Our target is a bacterial OmpH family outer membrane protein.

Target sequence: MASTAGKWTASGQAGSPTSSSAPASSEGEIMRRWCWCLLLVGPFCLTAAGADLKLGYIDSEALREKLPDFRAAQSQLERLHQQYEGEATERKNKLDKLEEDFHKQELLISEARRAELKAQLDEQKKQLQDVTQKTFGADGELMKKNVELSGPIFEKINAAIQELAKEDGYDFIFDVAAANSAIVFAQERYDLTEKLLNRMKEADKDKQKEGAR

Starting minibinder sequence: LNYHFVLFFLRFFKKLILLLSDDPDDRAEYRRIFDEAERRLLEAHRTGGDLREVYRQAVDAVLEVMRRSRQ

The predicted pose of the binder on its target:
């Protein structure tokens, strides 16, 4: 599922670099004195095990907006919207005409006939409400379509991020568009959004040209 | 859930409900419900809240107004 958070606030559950509060100042006595001096100085000084992490970030919202898949999904949702709007409008127009005809005849027809027409009118109103709930409800057709169309796009982006991290050796890739941002500032040289977009576009080209990537 | 798709649905639902309603008092109440829903949806999006629940509550409130107007 793609997320379009505020596009420029830091976000995510960023990990902390290794803290310097993890000393190894008490270790097995070996055997002896002065081993501490030699062992502690040697291993620590010779280890380049500092936190040379390779970090990057993306703006998943900006990325998503540039993907043809997202634009196609948006167009499909717009067509579905227009279809439901047309159907609802037609039903509303029928209902308005029935109400108008009822009011024109209300004083001229029997009480039994008036009650029958009122019941027909009430049934049409109920049907409009039921269709509205079935279409727009939280478990309705439009919400199901949202999940159907957006899920594969999110998965495609996530897979591309994973592939980029593996191929280019990133230890962390942050999403600055993620909800609940914790990133306040990030240098543009670490921004991988365009690189990832280009890689995804090239993958689509290869698939179109040879049928697979 | 994608926030922009949910927002699109919410705004489409608002347009449709206002199209289907002629009573000025109901239309004013619908507008209040939708304005609050849009604010809550943006907040949920920014904080990682539950977008579906915000949408559900807005739809339920609108349907309740519809039910009361139907008599």
């Amino acid at each position: 599922m793609a997320s379009t958070a505020g596009k420029w606030t830091a976000s995510g559950q960023a990990g902390s670099p290794t803290s310097s509060s993890a000393p190894a100042s008490s270790e097995g006595e070996i055997m002896r004195r002065w081993c501490w001096c030699l062992l502690l100085v040697g291993p620590f000084c010779l280890t380049a095990a500092g936190a040379d992490l390779k970090l990057g970030y993306i703006d998943s919202e900006a990325l998503r907006e540039k993907l043809p898949d997202f634009r196609a999904a948006q167009s499909q949702l717009e067509r579905l919207h227009q279809q439901y709007e047309g159907e609802a409008t037609e039903r509303k127009n029928k209902l308005d005409k029935l109400e108008e005809d009822f009011h024109k005849q209300e004083l001229l027809i029997s009480e039994a006939r008036r009650a029958e027409l009122k019941a027909q009118l009430d049934e049409q109103k109920k049907q409009l409400q039921d269709v509205t709930q079935k279409t727009f409800g939280a478990d309705g057709e439009l919400m199901k379509k949202n999940v159907e169309l957006s899920g594969p796009i999110f998965e495609k982006i996530n897979a591309a991020i994973q592939e980029l991290a593996k191929e280019d050796g990133y230890d962390f890739i942050f999403d600055v568009a993620a909800a609940n941002s914790a990133i306040v500032f990030a240098q543009e040289r670490y921004d991988l959004t365009e690189k990832l977009l280009n890689r995804m576009k090239e993958a689509d080209k290869d698939k179109q040209k040879e049928g697979a990537r | 859930l994608n926030y922009h798709f949910v927002l699109f649905f919410l705004r489409f639902f608002k347009k449709l409900i206002l199209l289907l309603s002629d009573d000025p008092d109901d239309r004013a109440e619908y507008r209040r419900i939708f304005d609050e829903a849009e604010r809550r949806l943006l907040e949920a999006h920014r904080t990682g809240g539950d977008l579906r629940e915000v949408y559900r509550q807005a739809v339920d409130a609108v349907l309740e107004v519809m039910r009361r107007s139907r008599q």

Every structure and outcome here reflects a computed view of the interface, and none is a laboratory measurement.

The edit under evaluation first is F5D, and the candidate is predicted to bind more tightly than its parent, the best design so far. In the binder's first helix, F5 rests against the target's F70, A73, L77, N146 and S150. Aspartate trades that packing for a salt bridge to target R64, while binder N2 gains a hydrogen bond to target E61. These polar pairings plausibly repay the loss of the ring. F5D joins the parent.

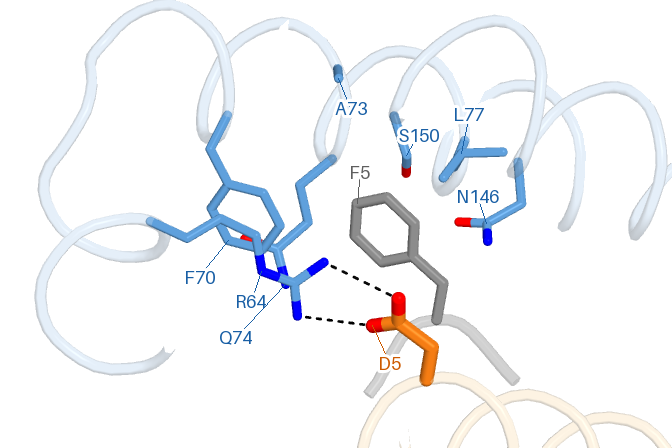
F5D near target R64, F70 and L77, with the old side chain gray, the new one orange and target residues blue. Dashes in these pictures mark polar contacts in a single prediction; the text goes by what most predictions agree on, which may be fewer bonds.

With L63E, predicted engagement of the target wanes. L63, in the binder's third helix, lies against target T132 and Q133 and makes a backbone hydrogen bond to Q129. Glutamate only grazes Q133, and binder F13 loses T132 too, so a charge seems a poor substitute for hydrophobic packing here. We keep leucine.

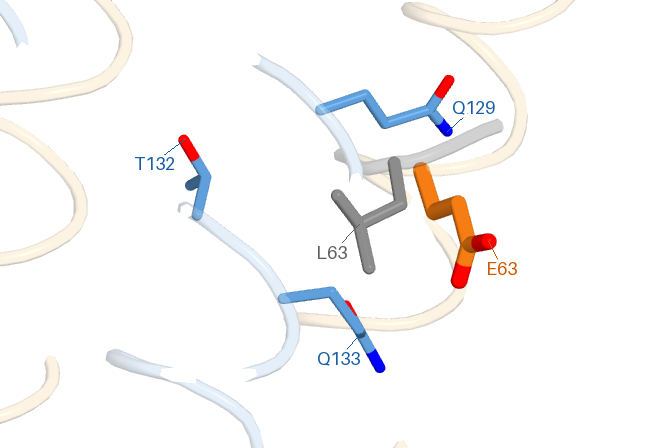
L63E beside target Q129, T132 and Q133.

Against the parent, T47E is predicted to leave binding about the same. At this spot in the second helix, either residue merely brushes target N180, so the charge probably has little to act on. Threonine stays.

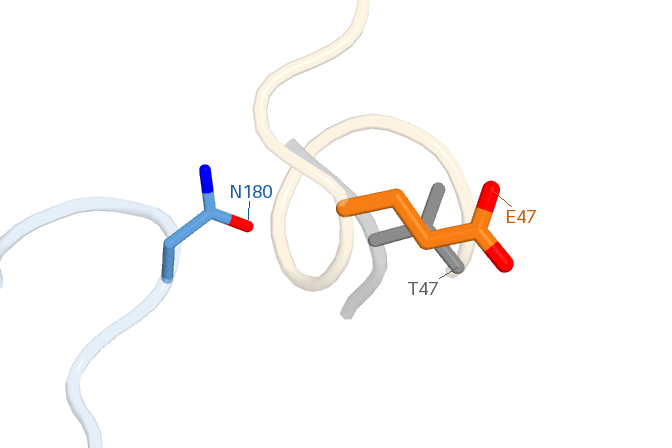
T47E beside target N180.

Next we evaluate L20F, S21N and V59I together, and the modelled result is a looser binder. In the first helix, F20 keeps leucine's contacts with target A88 and K92 and adds L128. Loop residue 21 loses its faint touch on K92, and third-helix residue 59 remains marginal. Binder D22 loses its salt bridge to target K92, though it also escapes the like charge of target D96. That bridge may matter, but we cannot single out an edit, and none is kept.

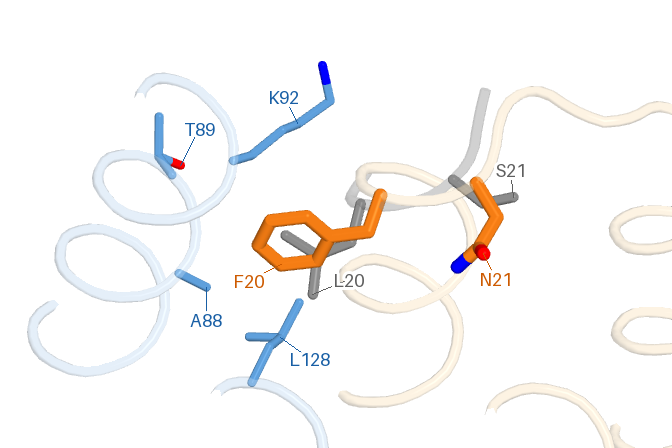
L20F and S21N with target A88, T89, K92 and L128.

Computed engagement by the N2D, G48Q and R56L candidate weakens. Near the binder's N-terminus, D2 bridges to target R64 but replaces a hydrogen bond to target E61 with a close like charge. In the third helix, L56 lies on target G137 and A138, giving up arginine's salt bridge to D139. Loop residue 48 still only skims target N180. Either charge change could contribute, and the parent stands.

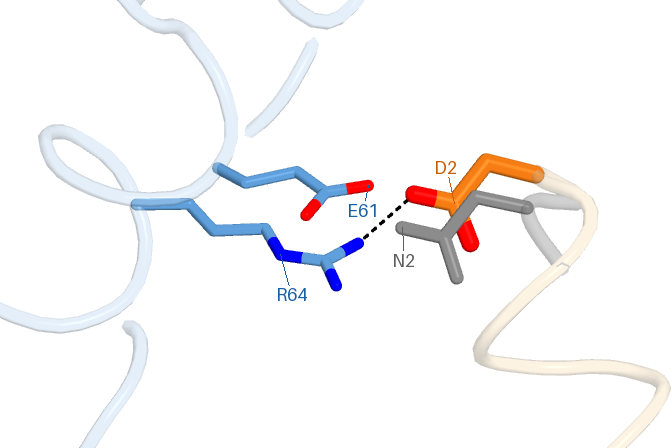
N2D with target E61 and R64.

Compared with the parent, T47S is expected to leave binding essentially unchanged. Serine, like threonine, hardly reaches target N180, suggesting that the missing methyl group does little. We set it aside.

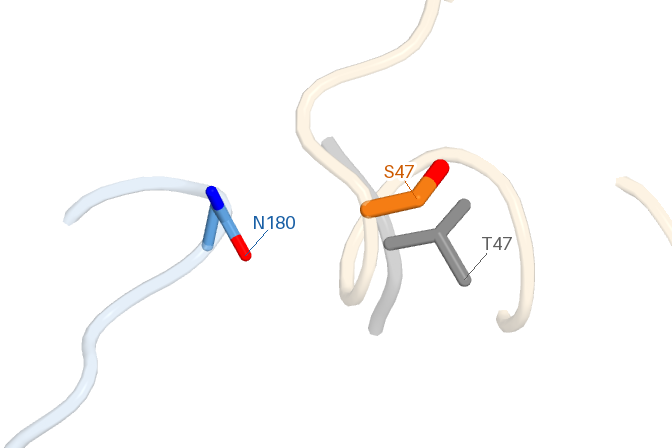
T47S beside target N180.

Now we evaluate L20E, G48S and L63S, and the candidate is a looser binder in the prediction. Binder residue 20 leaves target A88 and K92 for L128 and T132, hydrogen bonding to the latter. Binder S48 hydrogen bonds to target A179 and N180, and S63 swaps leucine's packing for a hydrogen bond to target Q133. The new bonds apparently fail to make up for the leucines, although the effects are entangled. Nothing carries forward.

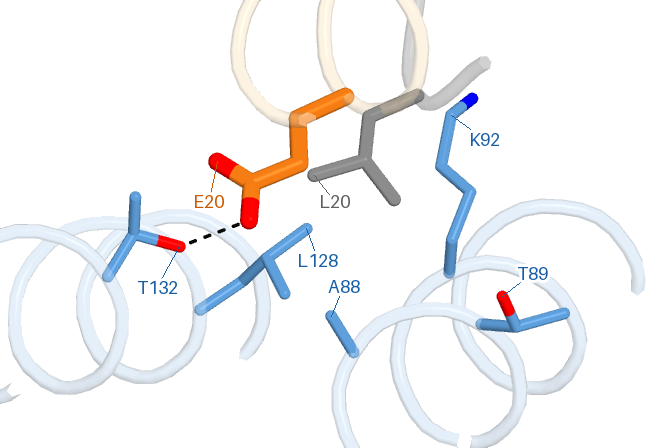
L20E with target A88, K92, L128 and T132.

With D5F, L63M and R70N, modelled engagement holds about steady. Binder F5 regains its patch around target F70 and L77 but gives up the R64 bridge. M63 lies along target Q129, T132 and Q133, while N70, in the binder's tail, keeps target K125 and loses K126. Gains and losses may be cancelling, so the tie does not show that each edit is neutral. The parent remains.

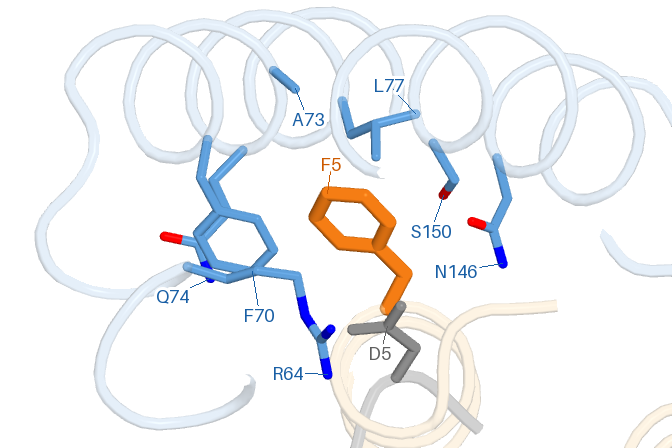
D5F with target R64, F70, L77 and N146.

Against the parent, F9I is predicted to make a better binder. In the first helix, isoleucine keeps phenylalanine's contacts with target L142, M143 and N146 and lets go of H81. Binder D5 gains packing against target N146 and a hydrogen bond to S150, and binder N2 exchanges target E61 for F154. Binder F8 and F12 lose some packing, but the smaller side chain may let this end of the helix settle more favorably. F9I joins the parent.

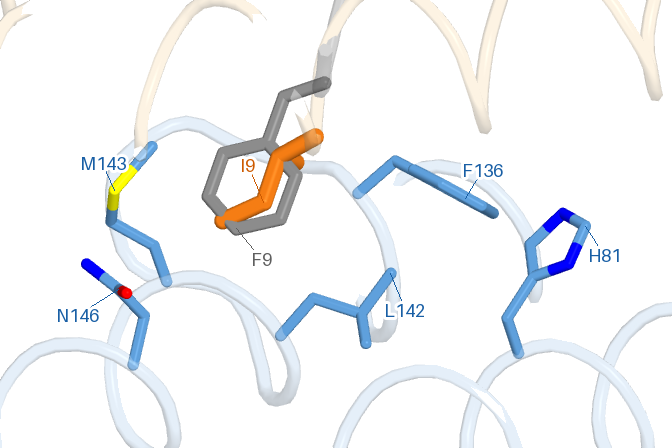
F9I with target H81, L142, M143 and N146.

The edit now under evaluation is T47N, and the candidate is predicted to bind about as tightly as the parent. Asparagine could form hydrogen bonds, yet it too only grazes target N180. We retain threonine.

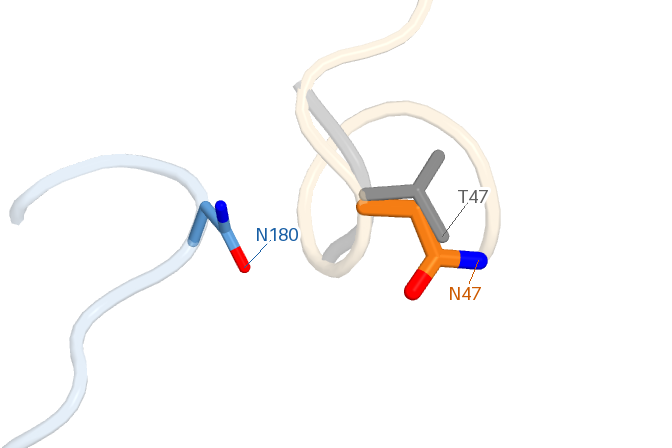
T47N beside target N180.

Predicted engagement by the L20Y candidate stays much the same. Tyrosine keeps target A88, trades K92 for T89 and hydrogen bonds to the backbone of target E85. It looks like an even exchange, and leucine stays.

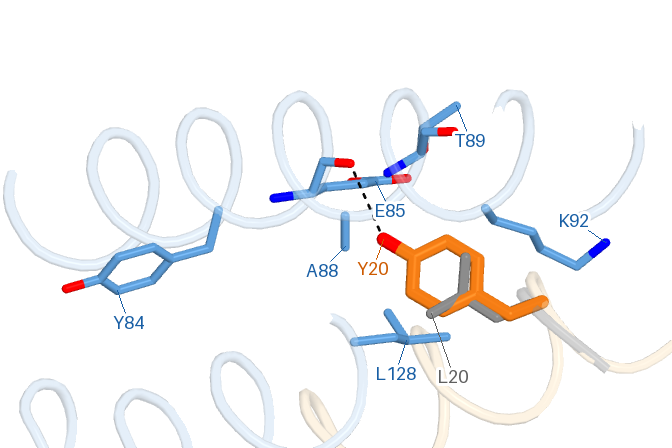
L20Y with target E85, A88, T89 and K92.

Relative to the parent, F13L is expected to leave binding about level. In the first helix, leucine still meets target F136 but no longer T132, suggesting that a smaller hydrophobic group suffices. The parent keeps phenylalanine.

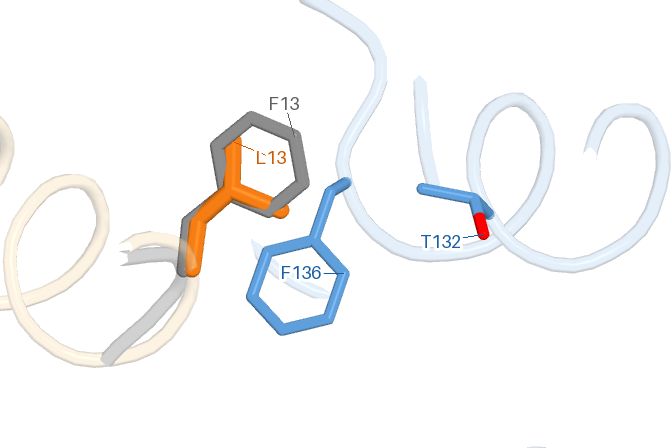
F13L beside target T132 and F136.

We turn to R70V, which gives a binder modelled to be about as tight as the parent. Here the parent's R70 only brushes target E99, whereas valine rests on target K125 with a backbone hydrogen bond. The contacts don't explain why that brings no gain, and the edit is dropped.

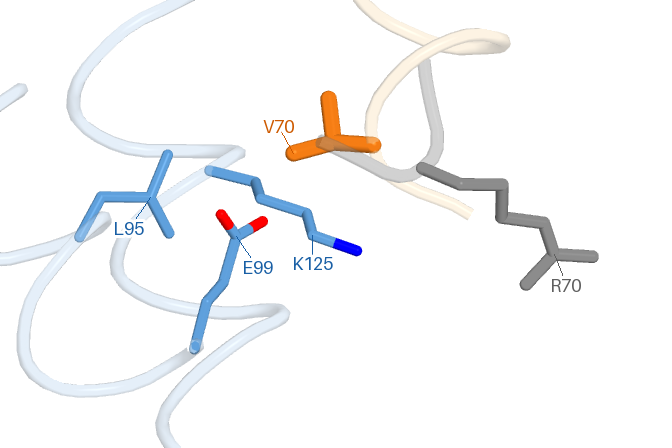
R70V with target L95, E99 and K125.

With F8L, R56E and L63M, predicted engagement intensifies. In the first helix, F8 lies against target Q74 and L77, while L8 scarcely reaches Q74. Binder E56 keeps target A138 but loses the D139 salt bridge. M63 adds target Q129 to the T132 and Q133 that leucine covers, and binder F12 recovers target F136. Methionine's flexible reach may help, but it is never tested alone, and its earlier combination only ties. All three edits join the parent.

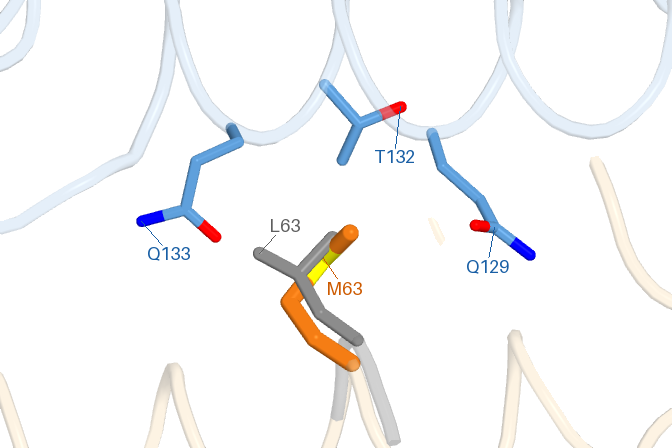
L63M beside target Q129, T132 and Q133.

Against this parent, S21E is predicted to make little difference to binding. From its loop, glutamate barely reaches target K92, just like serine, so the opposite charges form no salt bridge. Serine stays.

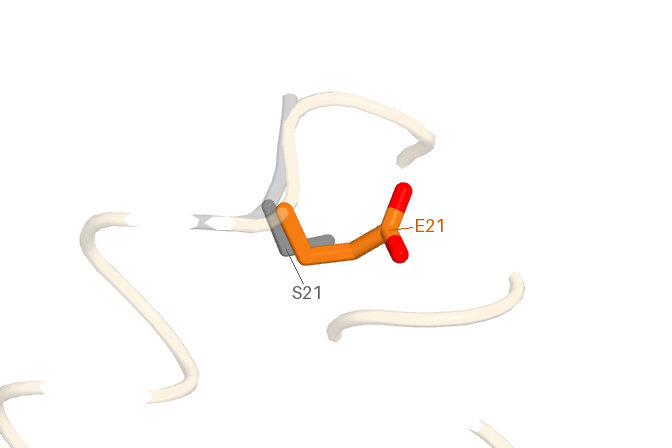
S21E, with no target residue close enough to be drawn.

Next comes K15Q, and the computed binding is about as tight as the parent's. Both side chains only skim target H81 and E85 from the first helix, which probably makes the charge dispensable. We keep lysine.

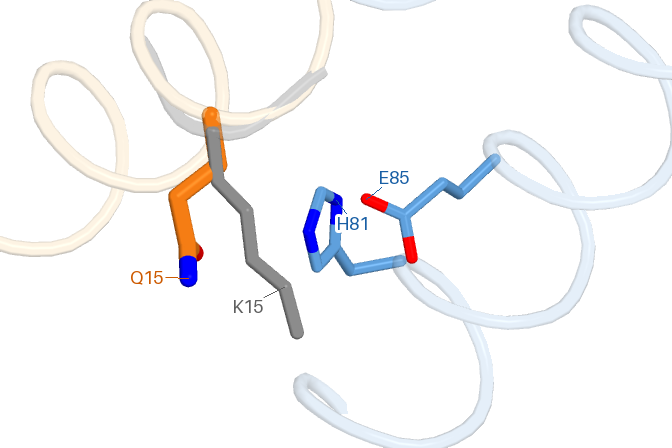
K15Q beside target H81 and E85.

Modelled engagement by the L16V candidate persists roughly unchanged. In the first helix, leucine touches target E85, A88 and F136, while valine touches Y84 and F136. Binder F12 loses F136, but valine's own hydrophobic contacts may be enough. The edit is not carried forward.

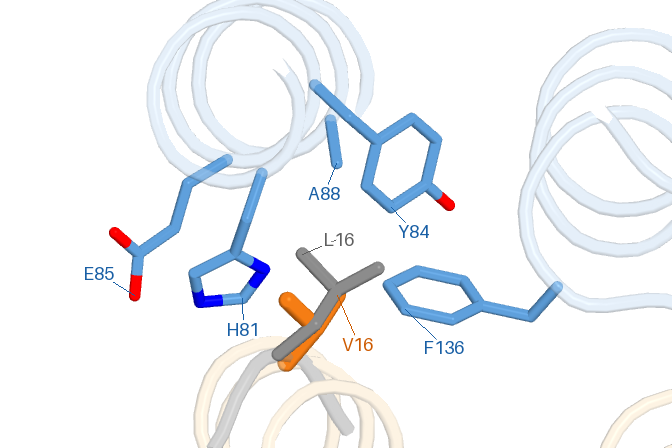
L16V with target Y84, E85, A88 and F136.

The best design overall therefore carries F5D, F8L, F9I, R56E and L63M. It is predicted to bind far better than the start, with a confidently modelled interface.

Final sequence: LNYHDVLLILRFFKKLILLLSDDPDDRAEYRRIFDEAERRLLEAHRTGGDLREVYEQAVDAVMEVMRRSRQ

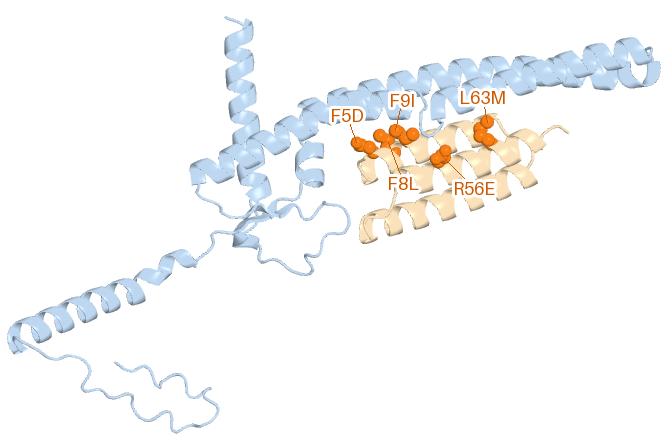
The final complex, with the target pale blue, the binder pale orange and side chains that differ from the start as orange spheres.

So what does this target want? The predictions favor a hydrophobic face on the binder's first helix: isoleucine over phenylalanine at 9, against target L142 and M143; residues 12, 13 and 16 around target F136; and residue 20 on target A88. Leucine at 13, valine at 16 and tyrosine at 20 are each tolerated. At 5, the isolated comparison favors aspartate, paired with target R64.

On the third helix, the favored design keeps Y55 on target F136 and R52 bridged to target D139, though neither is varied. It lays M63 and M66 against target Q129 and T132, with M63 supported only as a package with L8 and E56. Binder positions 15, 21, 47 and 70 appear indifferent to the single edits tried.

The predictions argue against glutamate at 63. More tentatively, because those edits come in groups, they discourage replacing the leucines at 20 and 63 with small polar or acidic residues, placing an acid at 2 beside target E61, and disturbing the bridge from binder D22 to target K92.